# Nanobody substitutions against a HEPN domain protein

Target, a HEPN domain protein from Bacillota: MDLASAEHLLNMHPTPMEVICYHCQQSAEKYLKSYLVLRGKNPPKTHDLDELCKLCSETHDGFGKVADHCSDLTAYGVQTRYPMGLTLEERDTSQALNGARAIREFILALAAELAG

Starting nanobody, numbered sequentially along the chain as is the target: QVQLVETGGGLVQAGGSLRLSCAASGRPISEFFMAWFRQAPGTEREFVALIMNLGSSVYADSVKGRFVISRDNDKNMAYLQMNSLKSEDTAIYYCGALRSGVSLGPDLVSKVLYWGQGTQVTVSS

Folding the sequences together gives this model.
């Protein structure tokens, strides 16, 4: 699971902040796509979490609370190297983890409501 | 439409500091990632710094540790604090607005939706 991988990597030295943020993006992507499938929609083949979040919000009003997390996490997508370099701090990694956790918790809560 | 206006450029001695401002109108900057780019004569426009919706920021290697990007959504402003300036920092600096959720890949210049007109920064030795 991508989020579990991100949390495990926090203990490595040097801390692989880019890889951690990448896994946060991947976790959020999978949860958002899973929610679309639960609502009977065919998720697009995209890594753009802002696009996925907008599609999810068509069926539920609560996605506004995770929208900024989706936008920011998209920045950490598939690219593992940037021509300009990427300078991340521990604060940025913590914010990415908090965002991935918030999206996970929100989607799991919605899935539980649909099952009940 | 979004209009972006940069201010704060000028002449400064090496080792000095300068703060650039970018005033946006038309739409709230909360809808965008905000970024600074620069272009020296005879070169391509290059990425300097970007700030995301929740305040996470990324920097070009050449400016990391010296420049700080920030945003004030209430005032519809973005800023670039430039410290420890070098002659190599001499350029026209441009504010850019990018779609929130843009992926940080190569060629961020091509992903800019709205550009400012630029402000000249000249660092003398």
């Amino acid at each position: 699971m991508d989020l579990a991988s991100a949390e495990h990597l926090l203990n490595m030295h040097p801390t692989p902040m880019e890889v951690i943020c990448y896994h946060c993006q991947q976790s959020a992507e999978k949860y958002l796509k899973s929610y679309l499938v639960l609502r009977g929609k065919n998720p697009p083949k995209t890594h753009d979490l802002d696009e996925l979040c907008k599609l999810c919000s068509e069926t539920h009003d609560g996605f506004g609370k995770v929208a900024d997390h989706c936008s920011d996490l998209t920045a950490y997508g598939v690219q593992t190297r940037y021509p300009m370099g990427l300078t991340l701090e521990e604060r940025d990694t913590s914010q990415a983890l908090n965002g991935a956790r918030a999206i996970r918790e929100f989607i799991l809560a919605l899935a539980a409501e649909l099952a009940g | 439409q979004v209009q972006l206006v940069e201010t704060g450029g000028g002449l400064v001695q090496a080792g000095g500091s300068l703060r650039l401002s970018c005033a946006a109108s038309g739409r709230p900057i909360s809808e965008f990632f905000m970024a600074w780019f620069r272009q020296a004569p005879g070169t391509e426009r290059e990425f300097v710094a970007l700030i995301m919706n929740l305040g996470s920021s990324v920097y070009a290697d050449s400016v990391k540790g010296r420049f700080v990007i920030s945003r004030d959504n209430d005032k519809n402003m973005a800023y670039l604090q430039m410290n420890s300036l070098k002659s190599e920092d001499t350029a026209i600096y441009y504010c850019g607005a990018l779609r929130s959720g843009v992926s940080l890949g190569p060629d961020l210049v091509s992903k800019v939706l709205y550009w400012g007109q630029g402000t000249q920064v000249t660092v003398s030795s």

Every structure and outcome below was computed by a model, not measured, so an experiment could show different effects on binding.

## R99L

This design replaced the arginine at position 99, in CDR3, with leucine, and was predicted to bind more weakly than the template, here the starting nanobody. R99 had formed a salt bridge with the target's D48. Leucine carries no charge and cannot replace that attraction, which probably explains the drop. The model gave no reliable placement for L99, so its new surroundings can't be read. The template was unchanged.

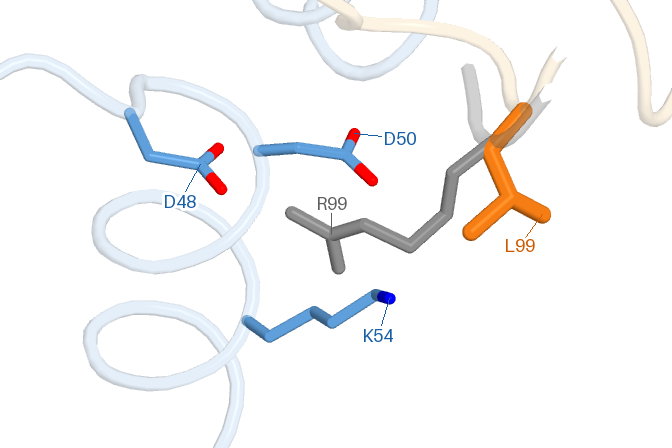
Close-up of R99L, with the old side chain in gray, the new one in orange and target residues D48, D50 and K54 in blue. Only one of the repeated predictions is pictured each time, with dashes for its possible hydrogen bonds; the text goes by what most predictions agree on, which may be fewer bonds.

## L54V

The substitution L54V, in CDR2, was predicted to impair binding by a large margin. In the template, L54 sat against the target's D68, H69, D72 and Q95, while its backbone hydrogen-bonded to D72 and Q95. Valine is also nonpolar but shorter, so it may have filled the site less well. That is an inference, since V54 had no trustworthy position in the model. The template stayed as it was.

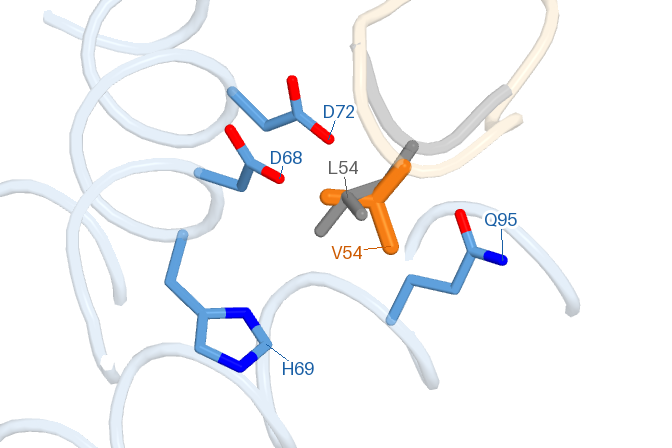
Close-up of L54V with target residues D68, H69, D72 and Q95.

## N53R/L54I/G101S

Two CDR2 substitutions, N53R and L54I, were combined with G101S in CDR3, and the design was predicted to bind far more weakly. N53 had used its side chain to hydrogen-bond to the target's D68 and its backbone to reach D72. L54 had its broad contact with D68, H69, D72 and Q95, and G101 only grazed S71 and T74. None of the three new residues was placed with confidence, and nothing here separates their effects. The template was kept.

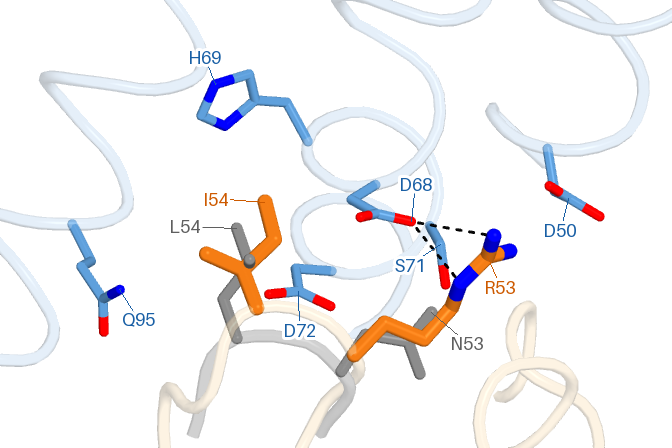
Close-up of N53R and L54I with target residues D50, D68, H69, S71, D72 and Q95.

## L54Y/R99Y/P106L

Here L54Y in CDR2 was joined by R99Y and P106L in CDR3. Binding was predicted to be strongly impaired. Before the change, L54 filled its site beside the target's D68, H69, D72 and Q95, R99 paired with D48, and P106 rested against P83. Tyrosine at 99 has no positive charge to offer D48, which may account for part of the loss, but the three effects can't be divided. The new contacts were not reliably modelled, and the template remained in place.

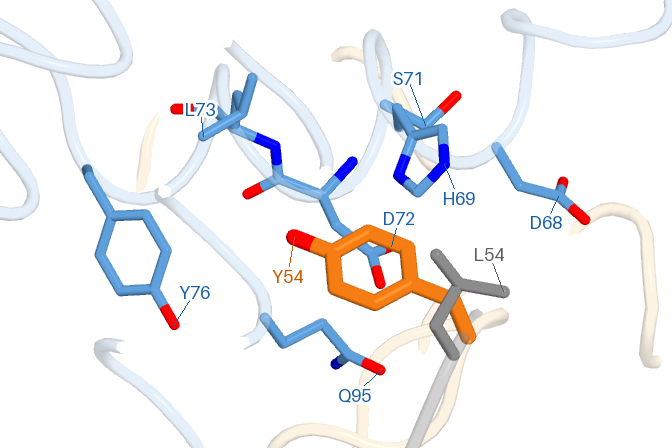
Close-up of L54Y, laid onto the earlier design's pose, with target residues D68, H69, S71, D72, L73, Y76 and Q95.

## L54T

With L54T as its only substitution, this design was predicted to bind more weakly, though the loss was smaller than for L54V. Threonine is shorter than leucine and partly polar, so it probably covered less of the surface formed by the target's D68, H69, D72 and Q95. The model did not settle on a position for T54, and the contacts don't explain why valine fared worse. The template was not replaced.

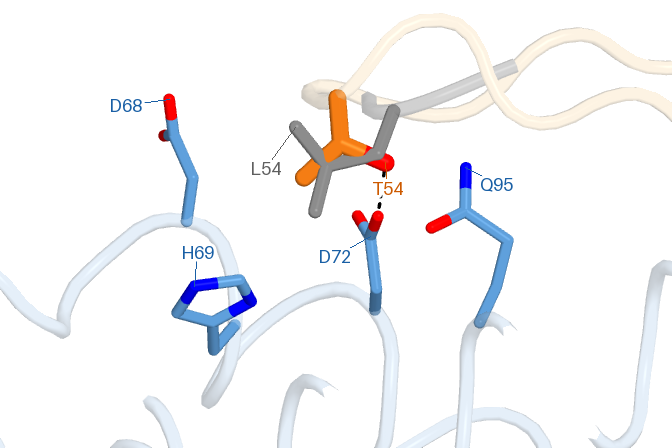
Close-up of L54T with target residues D68, H69, D72 and Q95.

## F33A

F33A, in CDR1, was predicted to weaken binding greatly. The phenylalanine had lain against the target's S71, D72 and A75. Alanine removes the whole aromatic ring, and losing that much contact surface may have contributed, although the model offered no dependable view of A33. The template carried on unchanged.

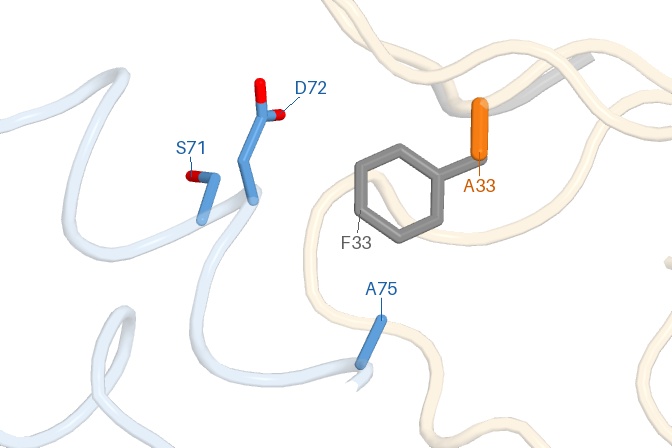
Close-up of F33A with target residues S71, D72 and A75.

## L54F/G55P/L104F

This design paired L54F and G55P in CDR2 with L104F in CDR3, and it was predicted to bind far more weakly than the template. L54 had been in contact with the target's D68, H69, D72 and Q95, and G55 was only marginally near D72 and Q95. L104 packed against A75 and Y82 and shared a backbone hydrogen bond with A75. Phenylalanine is bulkier than leucine and may have fitted poorly at either site, but no single substitution can be blamed. No new contacts could be trusted, and the template stood.

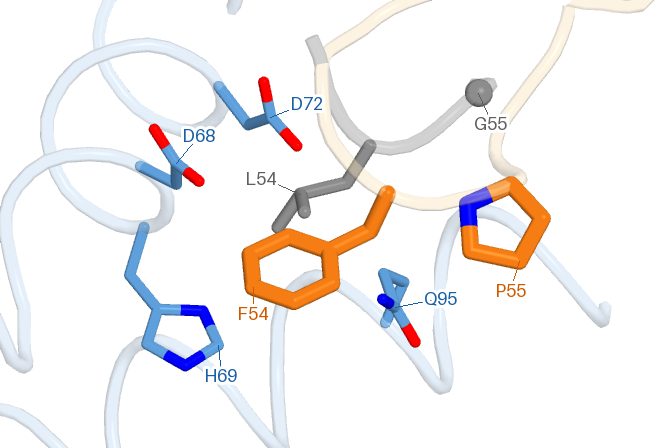
Close-up of L54F and G55P with target residues D68, H69, D72 and Q95.

## M52A/L54T/V102Q

M52A and L54T in CDR2 were tried with V102Q in CDR3, and a large loss of binding was predicted. M52 had packed against the target's D72, A75 and Y76, next to the L54 site, while V102 made only slight contact with T74 and A75. L54T alone had already been predicted to impair binding, so it may have contributed. Shrinking M52 to alanine also removes nonpolar surface, but its share is unknown. The new side chains were not confidently placed, and the template was retained.

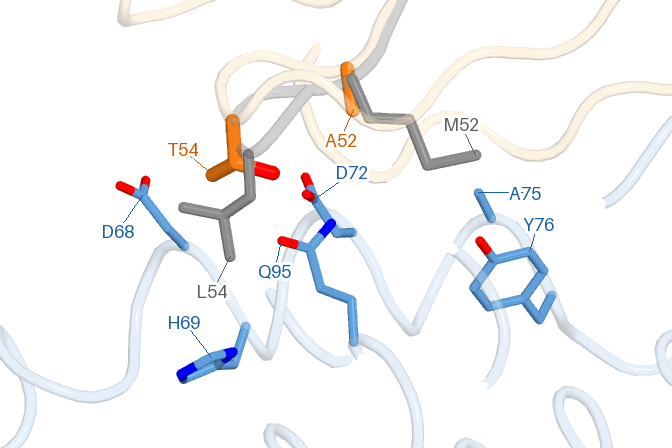
Close-up of M52A and L54T, laid onto the earlier design's pose, with target residues D68, H69, D72, A75, Y76 and Q95.

## L54E

L54E put a negative charge at the CDR2 position that had faced the target's D68, H69, D72 and Q95, and binding was predicted to be far weaker. Repulsion from D68 and D72, both acidic, is a likely reason. E54 itself had no settled position in the model. The template did not change.

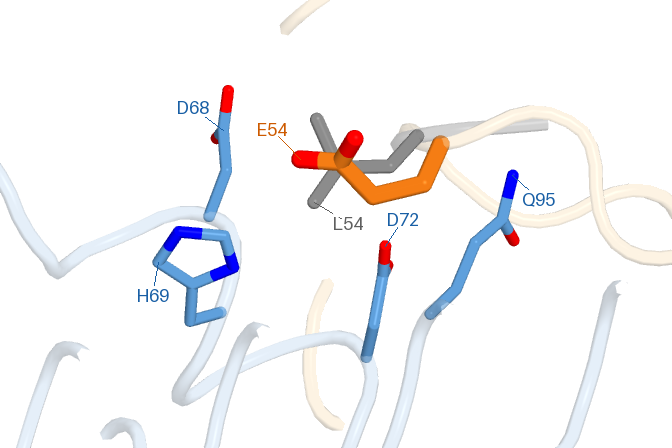
Close-up of L54E with target residues D68, H69, D72 and Q95.

## S56D

The substitution S56D, also in CDR2, was predicted to impair binding severely. S56 had hydrogen-bonded to the target's D92 and Q95. Aspartate would bring a negative charge towards D92, which is itself negative, so repulsion probably played a part. The model could not place D56 convincingly, and the template was left alone.

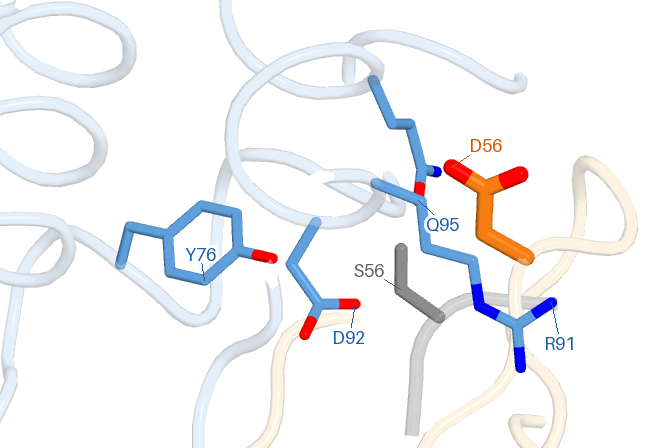
Close-up of S56D with target residues Y76, R91, D92 and Q95.

## N53L

N53L, in CDR2, was predicted to improve binding. The side-chain hydrogen bond from N53 to the target's D68 was lost, but L53 packed against D68 and S71, and its backbone kept the hydrogen bond to D72. Elsewhere, the binder's S57 and D61 gained hydrogen bonds to D92 and T87, while P106 lost its contact with P83. Leucine's larger nonpolar surface may have outweighed the lost polar contact. N53L was carried forward into the template.

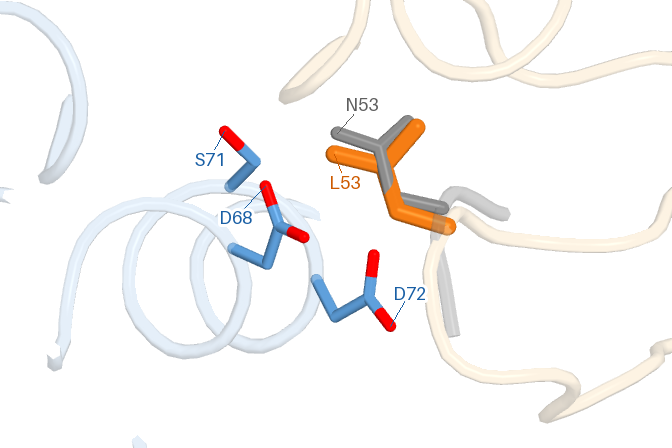
Close-up of N53L with target residues D68, S71 and D72.

## L53H/S56P/R99V

Built on the new template, this design combined L53H and S56P in CDR2 with R99V in CDR3, and it was predicted to bind far more weakly. H53 still packed against the target's D68 and kept the backbone hydrogen bond to D72, and P56 touched D92 and Q95. V99, however, had no steady partner where R99 had paired with D48, and the binder's F33 lost contact with A75. The missing charge at 99 is a plausible contributor, but the substitutions were not tested separately. The template stayed in use.

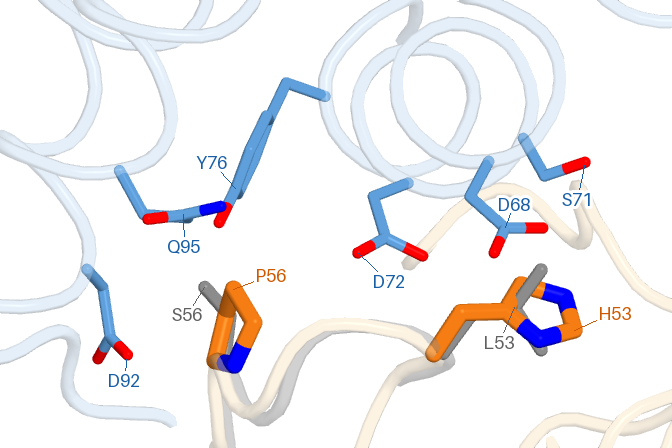
Close-up of L53H and S56P with target residues D68, S71, D72, Y76, D92 and Q95.

## M52L

In CDR2, M52L was predicted to make the design bind more tightly. L52 kept the contacts with the target's D72 and A75 but gave up the one with Y76. Around it, the binder's L53 gained contact with D72, and the S103 side chain hydrogen-bonded to the backbone of T74. Leucine stays nonpolar and is slightly more compact than methionine, which may have suited its neighbors better, though the contacts don't settle it. M52L joined the template.

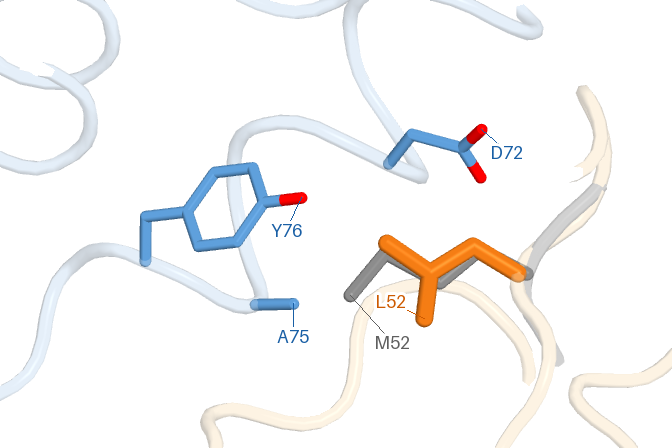
Close-up of M52L with target residues D72, A75 and Y76.

## S100R

S100R, in CDR3, was predicted to improve binding. S100 had made only faint contact with the target's D50 and S71. R100 formed salt bridges with D50 and D68, and its side chain hydrogen-bonded to S71 and to the backbone of A67. A positive charge between two acidic residues is the likely source of the gain. The template now included S100R.

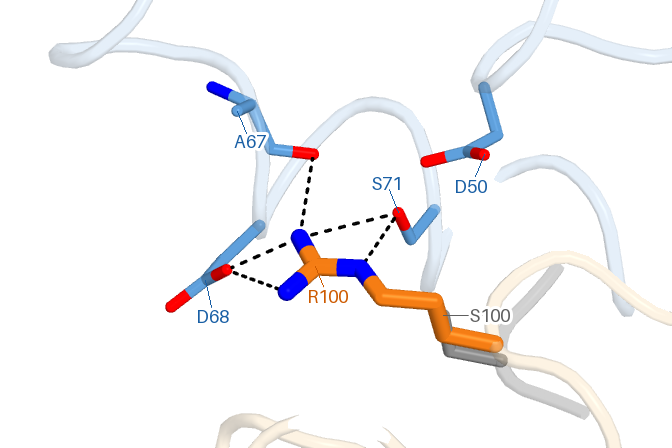
Close-up of S100R with target residues D50, A67, D68 and S71.

## Y59F

For Y59F, at the end of CDR2, the prediction was essentially no change in binding. Both residues shared the same backbone hydrogen bonding with the target's T87. The substitution removes only the ring's hydroxyl, which apparently mattered little here. It was not carried forward.

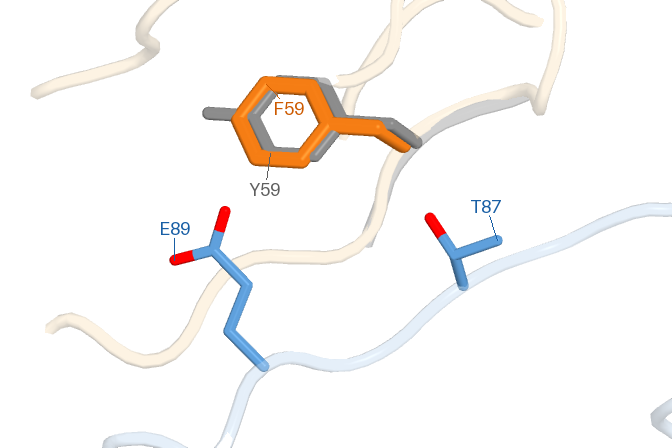
Close-up of Y59F with target residues T87 and E89.

## S103V

S103V, in CDR3, was predicted to leave binding about where it was. The side-chain hydrogen bond from S103 to the backbone of the target's T74 disappeared, while contact with V78 remained. Valine's extra nonpolar surface may have offset the lost hydrogen bond. The template kept S103.

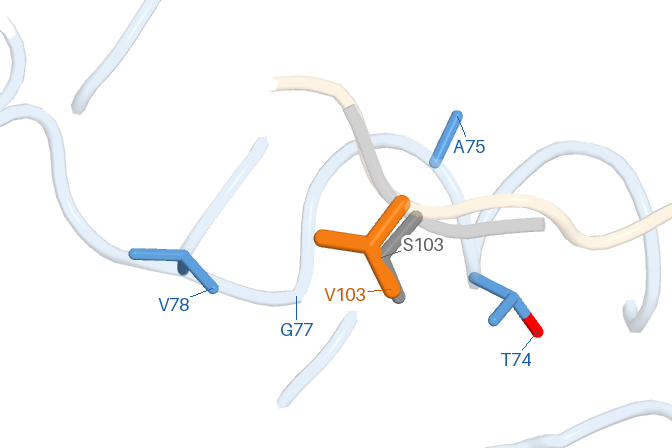
Close-up of S103V with target residues T74, A75, G77 and V78.

## S103Q

At the same position, S103Q was also predicted to bind about as well as the template. Q103 lost both the hydrogen bond to the T74 backbone and the contact with the target's V78, and packed against T74 instead. With a nonpolar and a longer polar side chain both making little difference, this position seems tolerant. S103 was again retained.

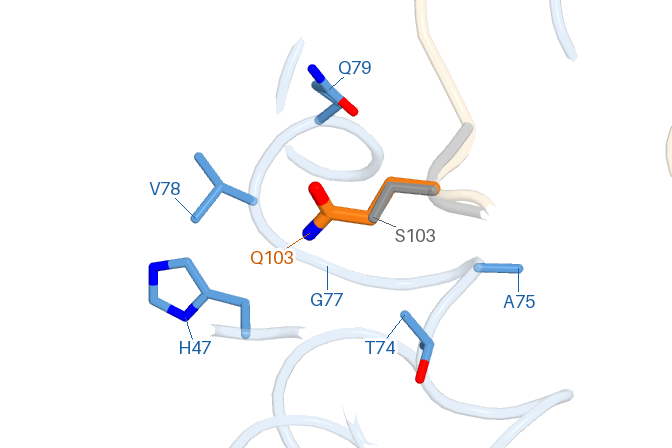
Close-up of S103Q with target residues H47, T74, A75, G77, V78 and Q79.

## F33N/S57R/Y59F

F33N in CDR1 was combined with S57R and Y59F in CDR2, and the design was predicted to bind more tightly. N33 made only slight contact with the target's S71 and D72, where F33 had packed. R57 formed a salt bridge with E89 despite lying near the like-charged R91, and kept the backbone hydrogen bond to D92. F59 kept its pairing with T87 and now touched E89.

Other contacts shifted both ways: the binder's G101 gained a backbone hydrogen bond to S71, while S103 lost its bond to T74. The new salt bridge is a reasonable explanation, and Y59F alone had changed little, but S57R was never isolated. All three substitutions entered the template.

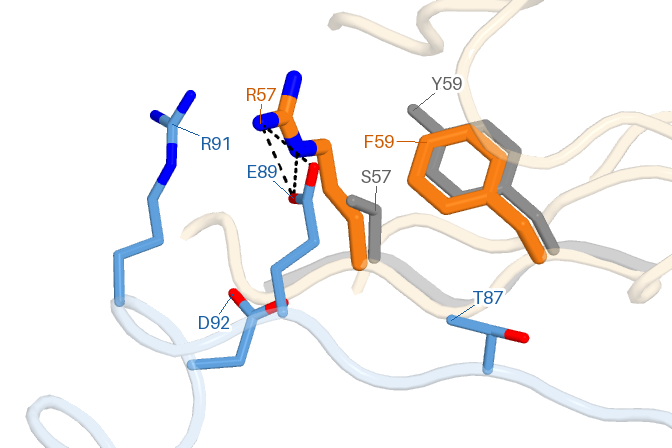
Close-up of S57R and Y59F with target residues T87, E89, R91 and D92.

## The overall best design

The best design was the last one, carrying F33N/M52L/N53L/S57R/Y59F/S100R relative to the starting nanobody. It was predicted to bind far more tightly than the start.

Final sequence: QVQLVETGGGLVQAGGSLRLSCAASGRPISEFNMAWFRQAPGTEREFVALILLLGSRVFADSVKGRFVISRDNDKNMAYLQMNSLKSEDTAIYYCGALRRGVSLGPDLVSKVLYWGQGTQVTVSS

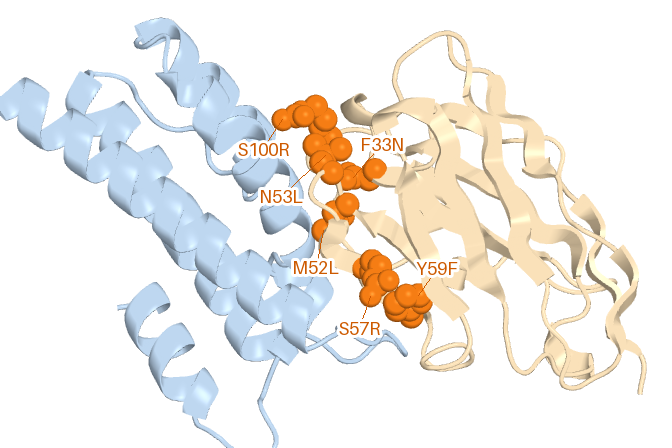
The whole final complex, with the target in pale blue, the binder in pale orange and the side chains that differ from the start as orange spheres.

## What this target wants from a binder

The predictions favor a nonpolar CDR2 center flanked by positive charges. Position 54 should stay leucine: valine, threonine and glutamate each weakened predicted binding on their own, and isoleucine, tyrosine and phenylalanine appeared only in weaker combinations. Leucine is also favored at 52 and 53, beside the target's D68, D72 and A75.

Much of this surface is acidic, so arginine is useful where it can reach an acidic partner. R100 has the clearest support, through D50 and D68. R99 should be kept for D48, since leucine alone weakened predicted binding and the tyrosine and valine versions were weaker in combination. R57, facing E89, is promising but unproven by itself.

Negative charge is best avoided at 54 and 56, near D68, D72 and D92. Positions 59 and 103 appear tolerant of the changes tried. Position 33 remains uncertain: alanine was predicted to be very harmful in the starting design, yet asparagine was accepted later alongside two other substitutions, so its own effect is unknown.